The target is a CarD-like/TRCF RNAP-interacting domain-containing protein from a Clostridiales bacterium, possibly a single domain of it. Its site lies mostly on strands, where hydrophobic side chains sit among lysines and acidic residues. The binder is an antibody Fv. Every structure and outcome here is a prediction, with no measurement behind it.

Target sequence: MFEIGEKIFYPMHGAGVIVDIQEKEILNQVEKFYIAKMPGEVKLMLPVKSAENLGLRPLVSEEEANRYNLFTIR

Starting design: VH: QVQLQQSGAEVMKPGASVKISCKGTGYTTSINEVEWVKQRPGHGLERIGEIVIKANVPNYNEKFRGKATFTADKSSKTAYMQLSSLTSEDSAVYYCARSYDILDPMLYWGQGTSVTVSS VL: DVLMTQTPLSLPVSLGDQASISCRSSQSLLDINGNNNLEWYLQKPGQSPKLLIYKASNRASGVPDRFSGSGSGTDFTLKISRVEAEDLGVYYCFQVQQSPFTFGGGTKLEIK

Modelled complex:
Amino acid sequence: MFEIGEKIFYPMHGAGVIVDIQEKEILNQVEKFYIAKMPGEVKLMLPVKSAENLGLRPLVSEEEANRYNLFTIR
Amino acid sequence: QVQLQQSGAEVMKPGASVKISCKGTGYTTSINEVEWVKQRPGHGLERIGEIVIKANVPNYNEKFRGKATFTADKSSKTAYMQLSSLTSEDSAVYYCARSYDILDPMLYWGQGTSVTVSS
Amino acid sequence: DVLMTQTPLSLPVSLGDQASISCRSSQSLLDINGNNNLEWYLQKPGQSPKLLIYKASNRASGVPDRFSGSGSGTDFTLKISRVEAEDLGVYYCFQVQQSPFTFGGGTKLEIK
């Protein structure tokens, strides 16, 4: 379970931040979504239930991020 | 209904710093982004950047990096923009704007804050 | 950066005329979902900007149907079918496809 403000990695988009968690009604069911802000101000909406299966991962260290060039704060 | 109230006009000397506030009222706790827009007399509109209040994450147009600094106070639902090392080119009206949802366009605008930098 | 070019810079009209304002982007604003990430704003004299159109063609709530947006990719048009006095001001296009997000230079709609 990721929290707002948590630094994350998502495949093909790189390093980003969880900026919100929203509930939306889909087919008469309330579903939770992460909202992430990625490089270039790209916004992702990821279902909480399947986010890790889609490849969402915590950005566990600055050293790890730098090694893969996955995290650059501008 | 959503309203954005900006701080009042400022007259500043070159080299000084100024801090503009944008306070929101009348909306749900889910409002999360504040955008900042510059309008010089006769020069149209220019987006400076944004801050995501809940996450305290600023995003800047690179042109304004080092010039503008965004901060926020989540508890008072107030966003701030500080402009440093003021020059005559910083003389402008500055707007804050908010979306209803994080994916929405700039639906709600403040009244603008005039900053005048005089030598 | 995506350059947004508006024409004309000034558009004098008579009340009741049709007005047409062009916005051209230096890169496509069409996203993978088929949306054109282009917005139109009106700033009336002495007022803050107001959203008119989003995703190139969708009218914002409360915007009269005499306003219509069209276009795709790099070429976009805002049309006003019958200009009223309340429509006077400066119209801006704004792209939200690629950061930094950028405005067009504006088109001033004014009475002849």

Numbering is sequential along each chain. Binder residues are marked heavy or light, and all others are the target's.

At the start, heavy Val52, heavy Ala55 and heavy Ile102 gather around target Val19. Heavy Glu33 forms salt bridges with Lys37 and Lys43, and heavy Glu50 with Lys37. Heavy Arg47 pairs with Glu41, which also accepts a hydrogen bond from light Ser99.

## Variant 1: heavy 30, 31 and 52

The way I see it, heavy S30T/I31A/V52I is a gain for predicted binding, and it becomes the current lead. Heavy Ile52, one carbon larger than valine, keeps Val19 and also reaches Lys37. Heavy Thr30 adds a backbone hydrogen bond to Gln22, while heavy 31 has no steady contact before or after. Elsewhere, heavy Asp101 releases Gln22, and some packing on Val17 and Val19 goes. The new contacts may outweigh these losses, but no single mutation can take the credit.

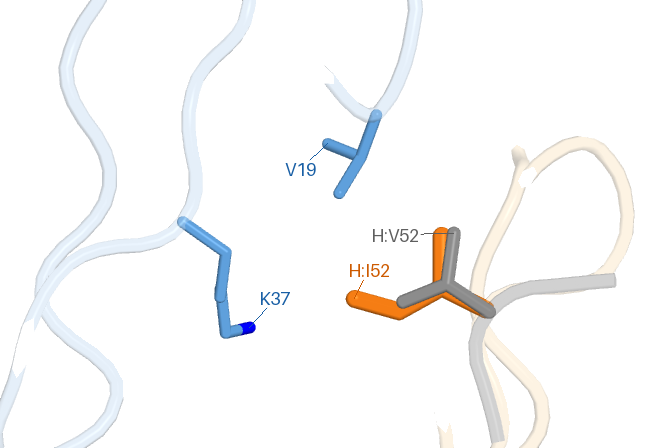
Heavy V52I beside target Val19 and Lys37, with the old side chain gray, the new one orange and the target's residues blue. The close-ups each come from a single predicted structure, whose polar contacts are dashed; the text goes by what most predictions agree on, which may be fewer bonds.

## Variant 2: heavy 52, 54 and 102

Heavy I52R/K54V/I102Y makes predicted binding far weaker. Heavy Arg52 loses Val19 and Lys37, and heavy Val54 gives up Ile4 and the salt bridge to Asp20. The Fv adopts a different pose, in which heavy Tyr102 keeps Ile35 and hydrogen-bonds to Asp20. Arginine probably suits a spot between a valine and a lysine poorly, though any of the three mutations could contribute.

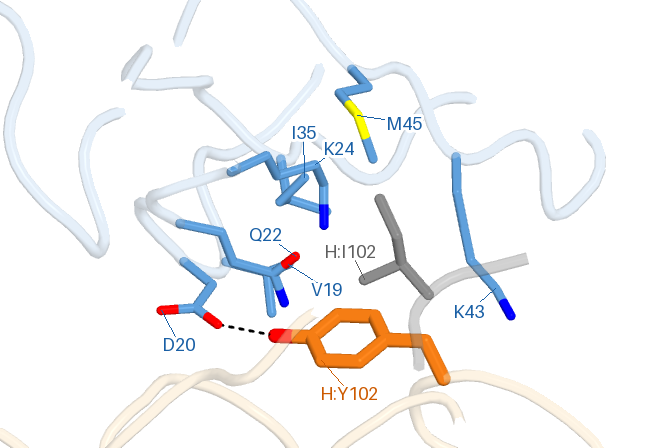
Heavy I102Y among target residues including Asp20, Ile35 and Lys43.

## Variant 3: heavy 29, 52 and 54

My guess from the predictions is that heavy T29Q/I52W/K54Y weakens binding. Heavy Trp52 holds Val19 but trades Lys37 for Lys43, and heavy Tyr54 only grazes Ile4, with no bridge to Asp20. Heavy 29 stays off the target. Heavy Glu33 also loses its bridge to Lys37, so the bulky rings may be disturbing nearby charge pairs.

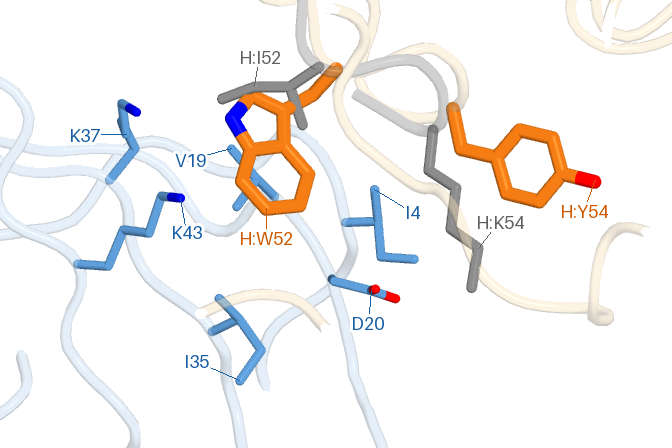
Heavy I52W/K54Y with target Ile4, Val19, Asp20, Lys37 and Lys43.

## Variant 4: heavy 33, 57 and 104

Predicted affinity after heavy E33L/V57D/D104G stands about level with that of the current lead, which is kept. Heavy Leu33 cannot bridge to Lys37 or Lys43, but heavy Asp57, replacing a valine that merely brushed Val17, now pairs with Lys37. Heavy Glu50 switches from Lys37 to Lys43, and heavy 104 has no steady contact either way. Both lysines still have an acidic partner, which may explain the even result.

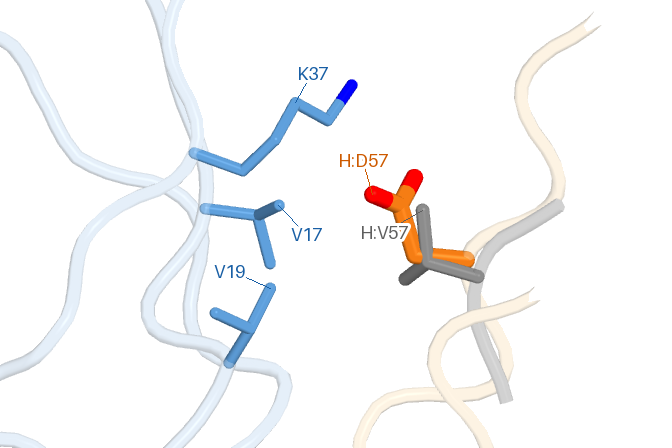
Heavy V57D beside target Val17, Val19 and Lys37.

## Variant 5: heavy 55 and light 99

As I read it, heavy A55T with light S99T is a large loss for predicted binding, and the Fv cannot be placed reliably. In the current lead, heavy Ala55 rests on Val19, and light Ser99 fits against Gly40 and Glu41. Threonine adds a branch at both positions, and one or both may lack room for it.

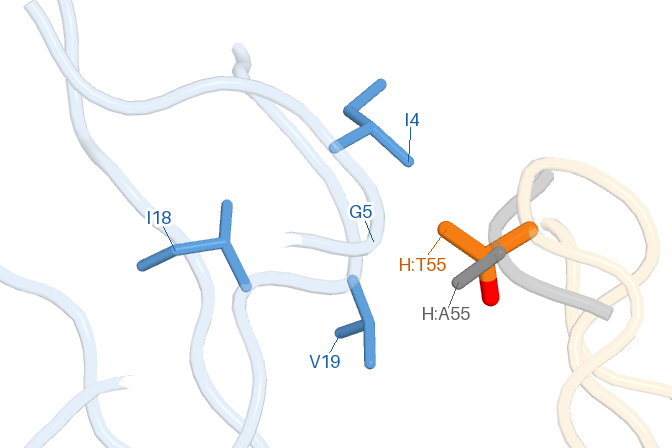
Heavy A55T, laid onto the earlier design's pose, near target Ile4, Gly5, Ile18 and Val19.

## Variant 6: heavy 57 and 58

Heavy V57D/P58I makes predicted binding stronger, and both mutations are carried forward. The pose shifts, and heavy 57 goes from brushing Val17 to lying against Val17 and Val19 with a salt bridge to Lys37. Heavy Asn59 gains a hydrogen bond to that lysine as heavy Glu33 lets go of it, and heavy Asp101 takes over Gln22 from heavy Thr30. Heavy 58 makes no steady contact, but removing its proline may let the loop settle around Lys37.

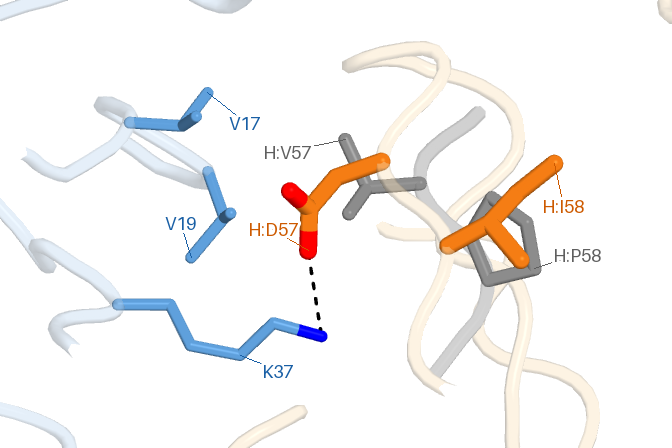
Heavy V57D/P58I with target Val17, Val19 and Lys37.

## Variant 7: heavy 103, light 99 and 101

I expect that heavy L103I with light S99G/F101W weakens binding. Heavy Ile103 keeps Ile35 but loses Lys43, which light Trp101 now touches along with Glu41. Light Gly99 exchanges the serine's hydrogen bond to Glu41 for a backbone bond with Gly40. Heavy Asp57 and heavy Asn59 also lose their bonds to Lys37, so part of the cost may be indirect.

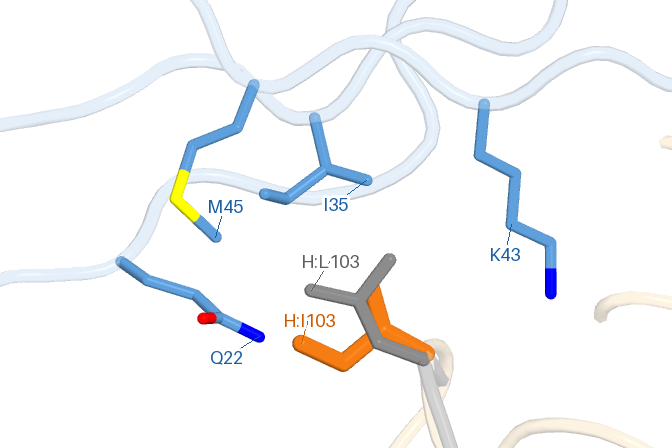
Heavy L103I near target Gln22, Ile35, Lys43 and Met45.

## Variant 8: heavy 31 and 52

Computed affinity after heavy A31V/I52V is roughly level with that of the current lead, which stays. Heavy Val52 retains Val19 and drops Lys37, while heavy 31 loses only a glancing touch on Asp20. The isoleucine's extra reach seems dispensable here, perhaps because Lys37 has other partners.

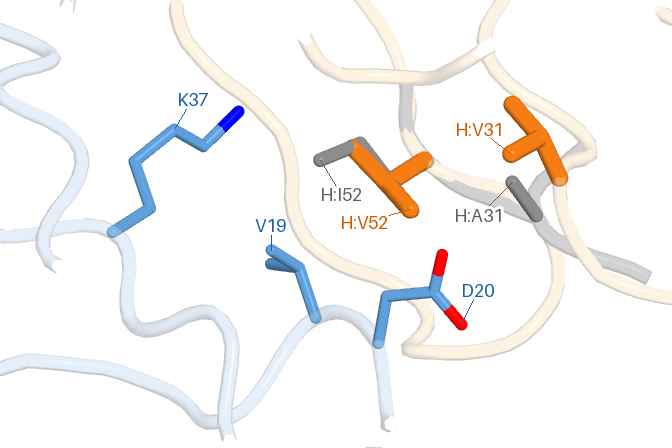
Heavy A31V/I52V near target Val19, Asp20 and Lys37, with the old binder laid onto the new pose.

## Variant 9: heavy 50 and 55

To my eye, heavy E50N/A55R is a large loss for modelled binding. No trustworthy pose emerges, so only the old contacts offer clues. Asparagine removes the charge with which heavy Glu50 pairs with Lys37, and arginine puts a long, charged chain where a methyl group met Val19. Either could be responsible.

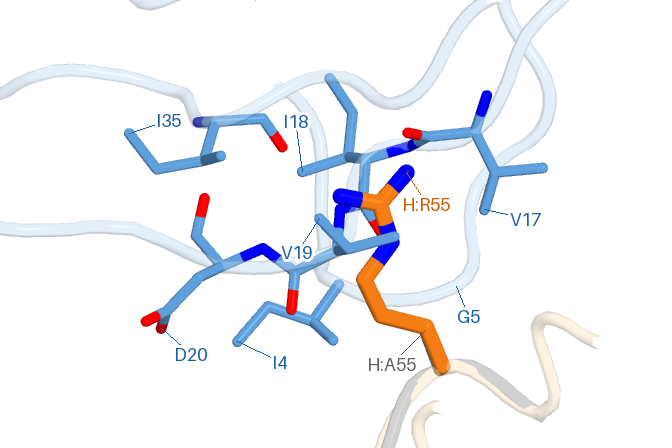
Heavy A55R, laid onto the earlier design's pose, near target Ile4, Val17, Val19 and Asp20.

## Variant 10: heavy 31 and 50

Heavy A31Y/E50R makes computed binding much weaker. Heavy Tyr31 finds no steady contact. Heavy Arg50 turns an unfavorable approach to Glu41 into a salt bridge, but now brings positive charge to Lys37, the glutamate's former partner. Heavy Arg47 loses Glu41, and heavy Asp57 loses Lys37 and Val19. The reversal appears to buy one charge pair at the expense of the surrounding network.

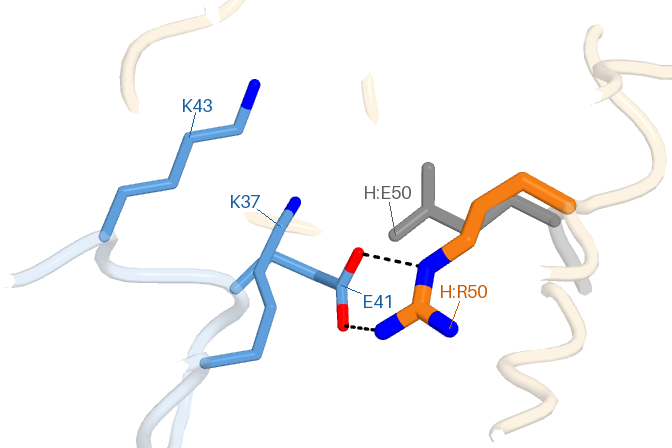
Heavy E50R among target Lys37, Glu41 and Lys43.

## Variant 11: heavy 33 and 57

Going by the predictions, my guess is that heavy E33I/D57Q greatly weakens binding. Heavy Ile33 gives up the bridge to Lys43. Heavy Gln57 still touches Val17 but loses Val19 and the bridge to Lys37, and heavy Asn59 loses its bond to that lysine too. Removing two acids together probably leaves the lysines poorly compensated.

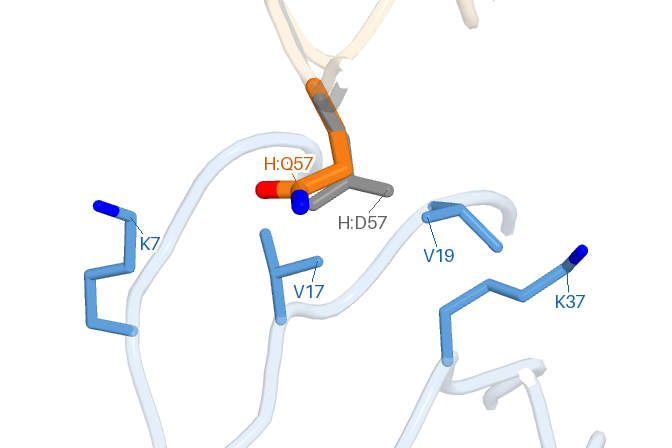
Heavy D57Q with target Lys7, Val17, Val19 and Lys37.

## Variant 12: heavy 55 and light 99

Predicted affinity after heavy A55N with light S99A stands far below that of the current lead, and the pose is uncertain. Asparagine brings a larger, polar group to the Val19 contact, while light Ala99 lacks a hydroxyl to offer Glu41. Crowding at heavy 55 would also fit variants 5 and 9, but none of these changes that position alone.

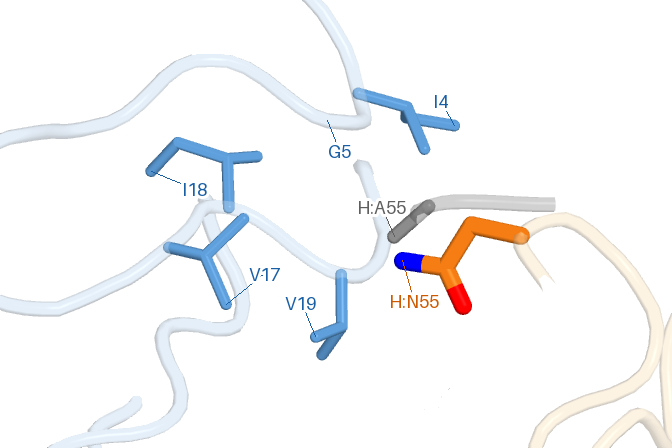
Heavy A55N near target Ile4, Gly5, Val17, Ile18 and Val19.

## Variant 13: heavy 33, 54 and 102

The way I see it, heavy E33L/K54Q/I102V is a gain for predicted binding, and it becomes the current lead. Heavy Leu33 and heavy Gln54 surrender salt bridges to Lys43 and Asp20, respectively, and hardly touch the target. Heavy Val102 keeps Ile35 and a backbone hydrogen bond to Lys43, and leans on Asp20 instead of Val19. These contacts do not explain the gain. It does suggest that heavy D57Q is the costlier mutation in variant 11, although leucine and isoleucine need not behave alike at heavy 33.

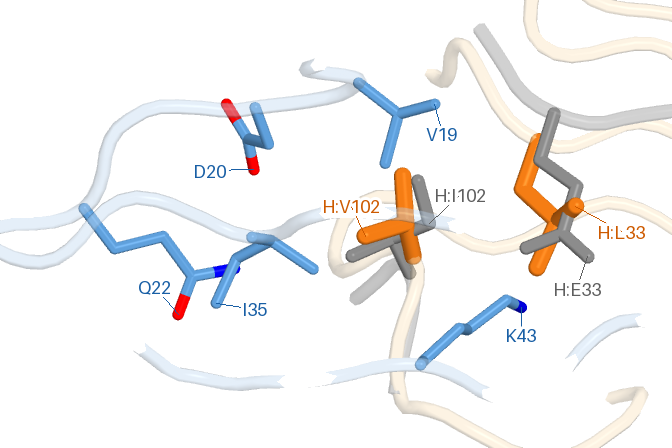
Heavy E33L/I102V with target Val19, Asp20, Gln22, Ile35 and Lys43.

## Variant 14: heavy 101 and 102, light 101

Heavy D101T/V102N with light F101W makes modelled binding far weaker, leaving no dependable pose. In the current lead, heavy Asp101 hydrogen-bonds to Gln22, heavy Val102 lies on Ile35, and light Phe101 meets Glu41. A polar asparagine may be a poor neighbor for Ile35, but its effect cannot be separated from the others.

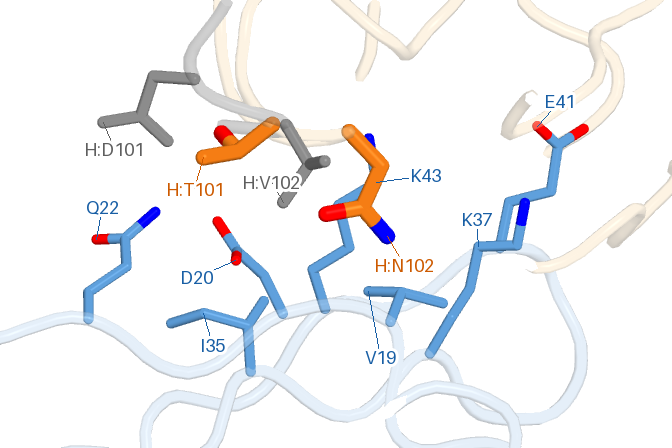
Heavy D101T/V102N, laid onto the earlier design's pose, near target Asp20, Gln22, Ile35 and Lys43.

## Variant 15: heavy 50 and 59, light 101

I expect that heavy E50A/N59K with light F101W sharply weakens binding. Again the Fv has no reliable placement. The heavy mutations remove an acid and a hydrogen-bond partner from Lys37 and introduce a positive charge nearby, which plausibly repels it. Light Trp101 could also crowd Glu41, though it is never tested alone.

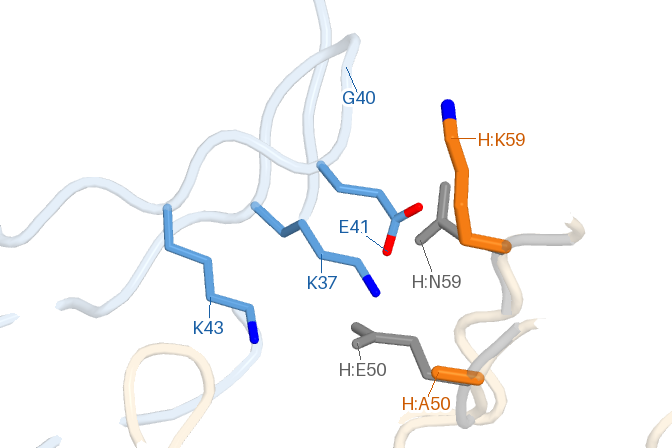
Heavy E50A/N59K, laid onto the earlier design's pose, near target Lys37, Gly40, Glu41 and Lys43.

## The resulting design

Variant 13 is the best overall, with predicted binding far better than the start and a confidently modelled interface. It carries heavy S30T/I31A/E33L/V52I/K54Q/V57D/P58I/I102V and an unchanged light chain.

Final design: VH: QVQLQQSGAEVMKPGASVKISCKGTGYTTTANLVEWVKQRPGHGLERIGEIIIQANDINYNEKFRGKATFTADKSSKTAYMQLSSLTSEDSAVYYCARSYDVLDPMLYWGQGTSVTVSS VL: DVLMTQTPLSLPVSLGDQASISCRSSQSLLDINGNNNLEWYLQKPGQSPKLLIYKASNRASGVPDRFSGSGSGTDFTLKISRVEAEDLGVYYCFQVQQSPFTFGGGTKLEIK

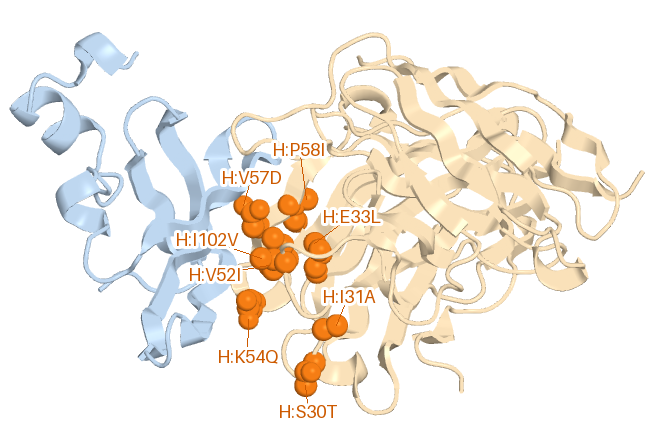
The whole final complex, with the target pale blue, the binder pale orange and side chains that differ from the start as orange spheres.

## What this target wants

The predictions favor an acidic, polar cradle for target Lys37, formed by heavy Glu50, heavy Asp57 and heavy Asn59. Beside it, they favor keeping heavy Arg47, light Ser99 and light Phe101 around Glu41, supplying a countercharge, a hydroxyl and a ring.

The hydrophobic patch appears to suit modest aliphatic side chains: isoleucine or valine at heavy 52 and alanine at heavy 55 against Val19, then valine or isoleucine at heavy 102 and leucine at heavy 103 against Ile35. Heavy Asp101 adds a hydrogen bond to Gln22, while the salt bridges from heavy 33 and 54 look dispensable in the final background.

Because every variant combines mutations, the cautions are inferences. The predictions argue against positive charge at heavy 50, 52 or 59, neutralizing the acids around Lys37, enlarging heavy 55, bulky or polar side chains at heavy 52 and 102, and replacing light Ser99 or putting tryptophan at light 101.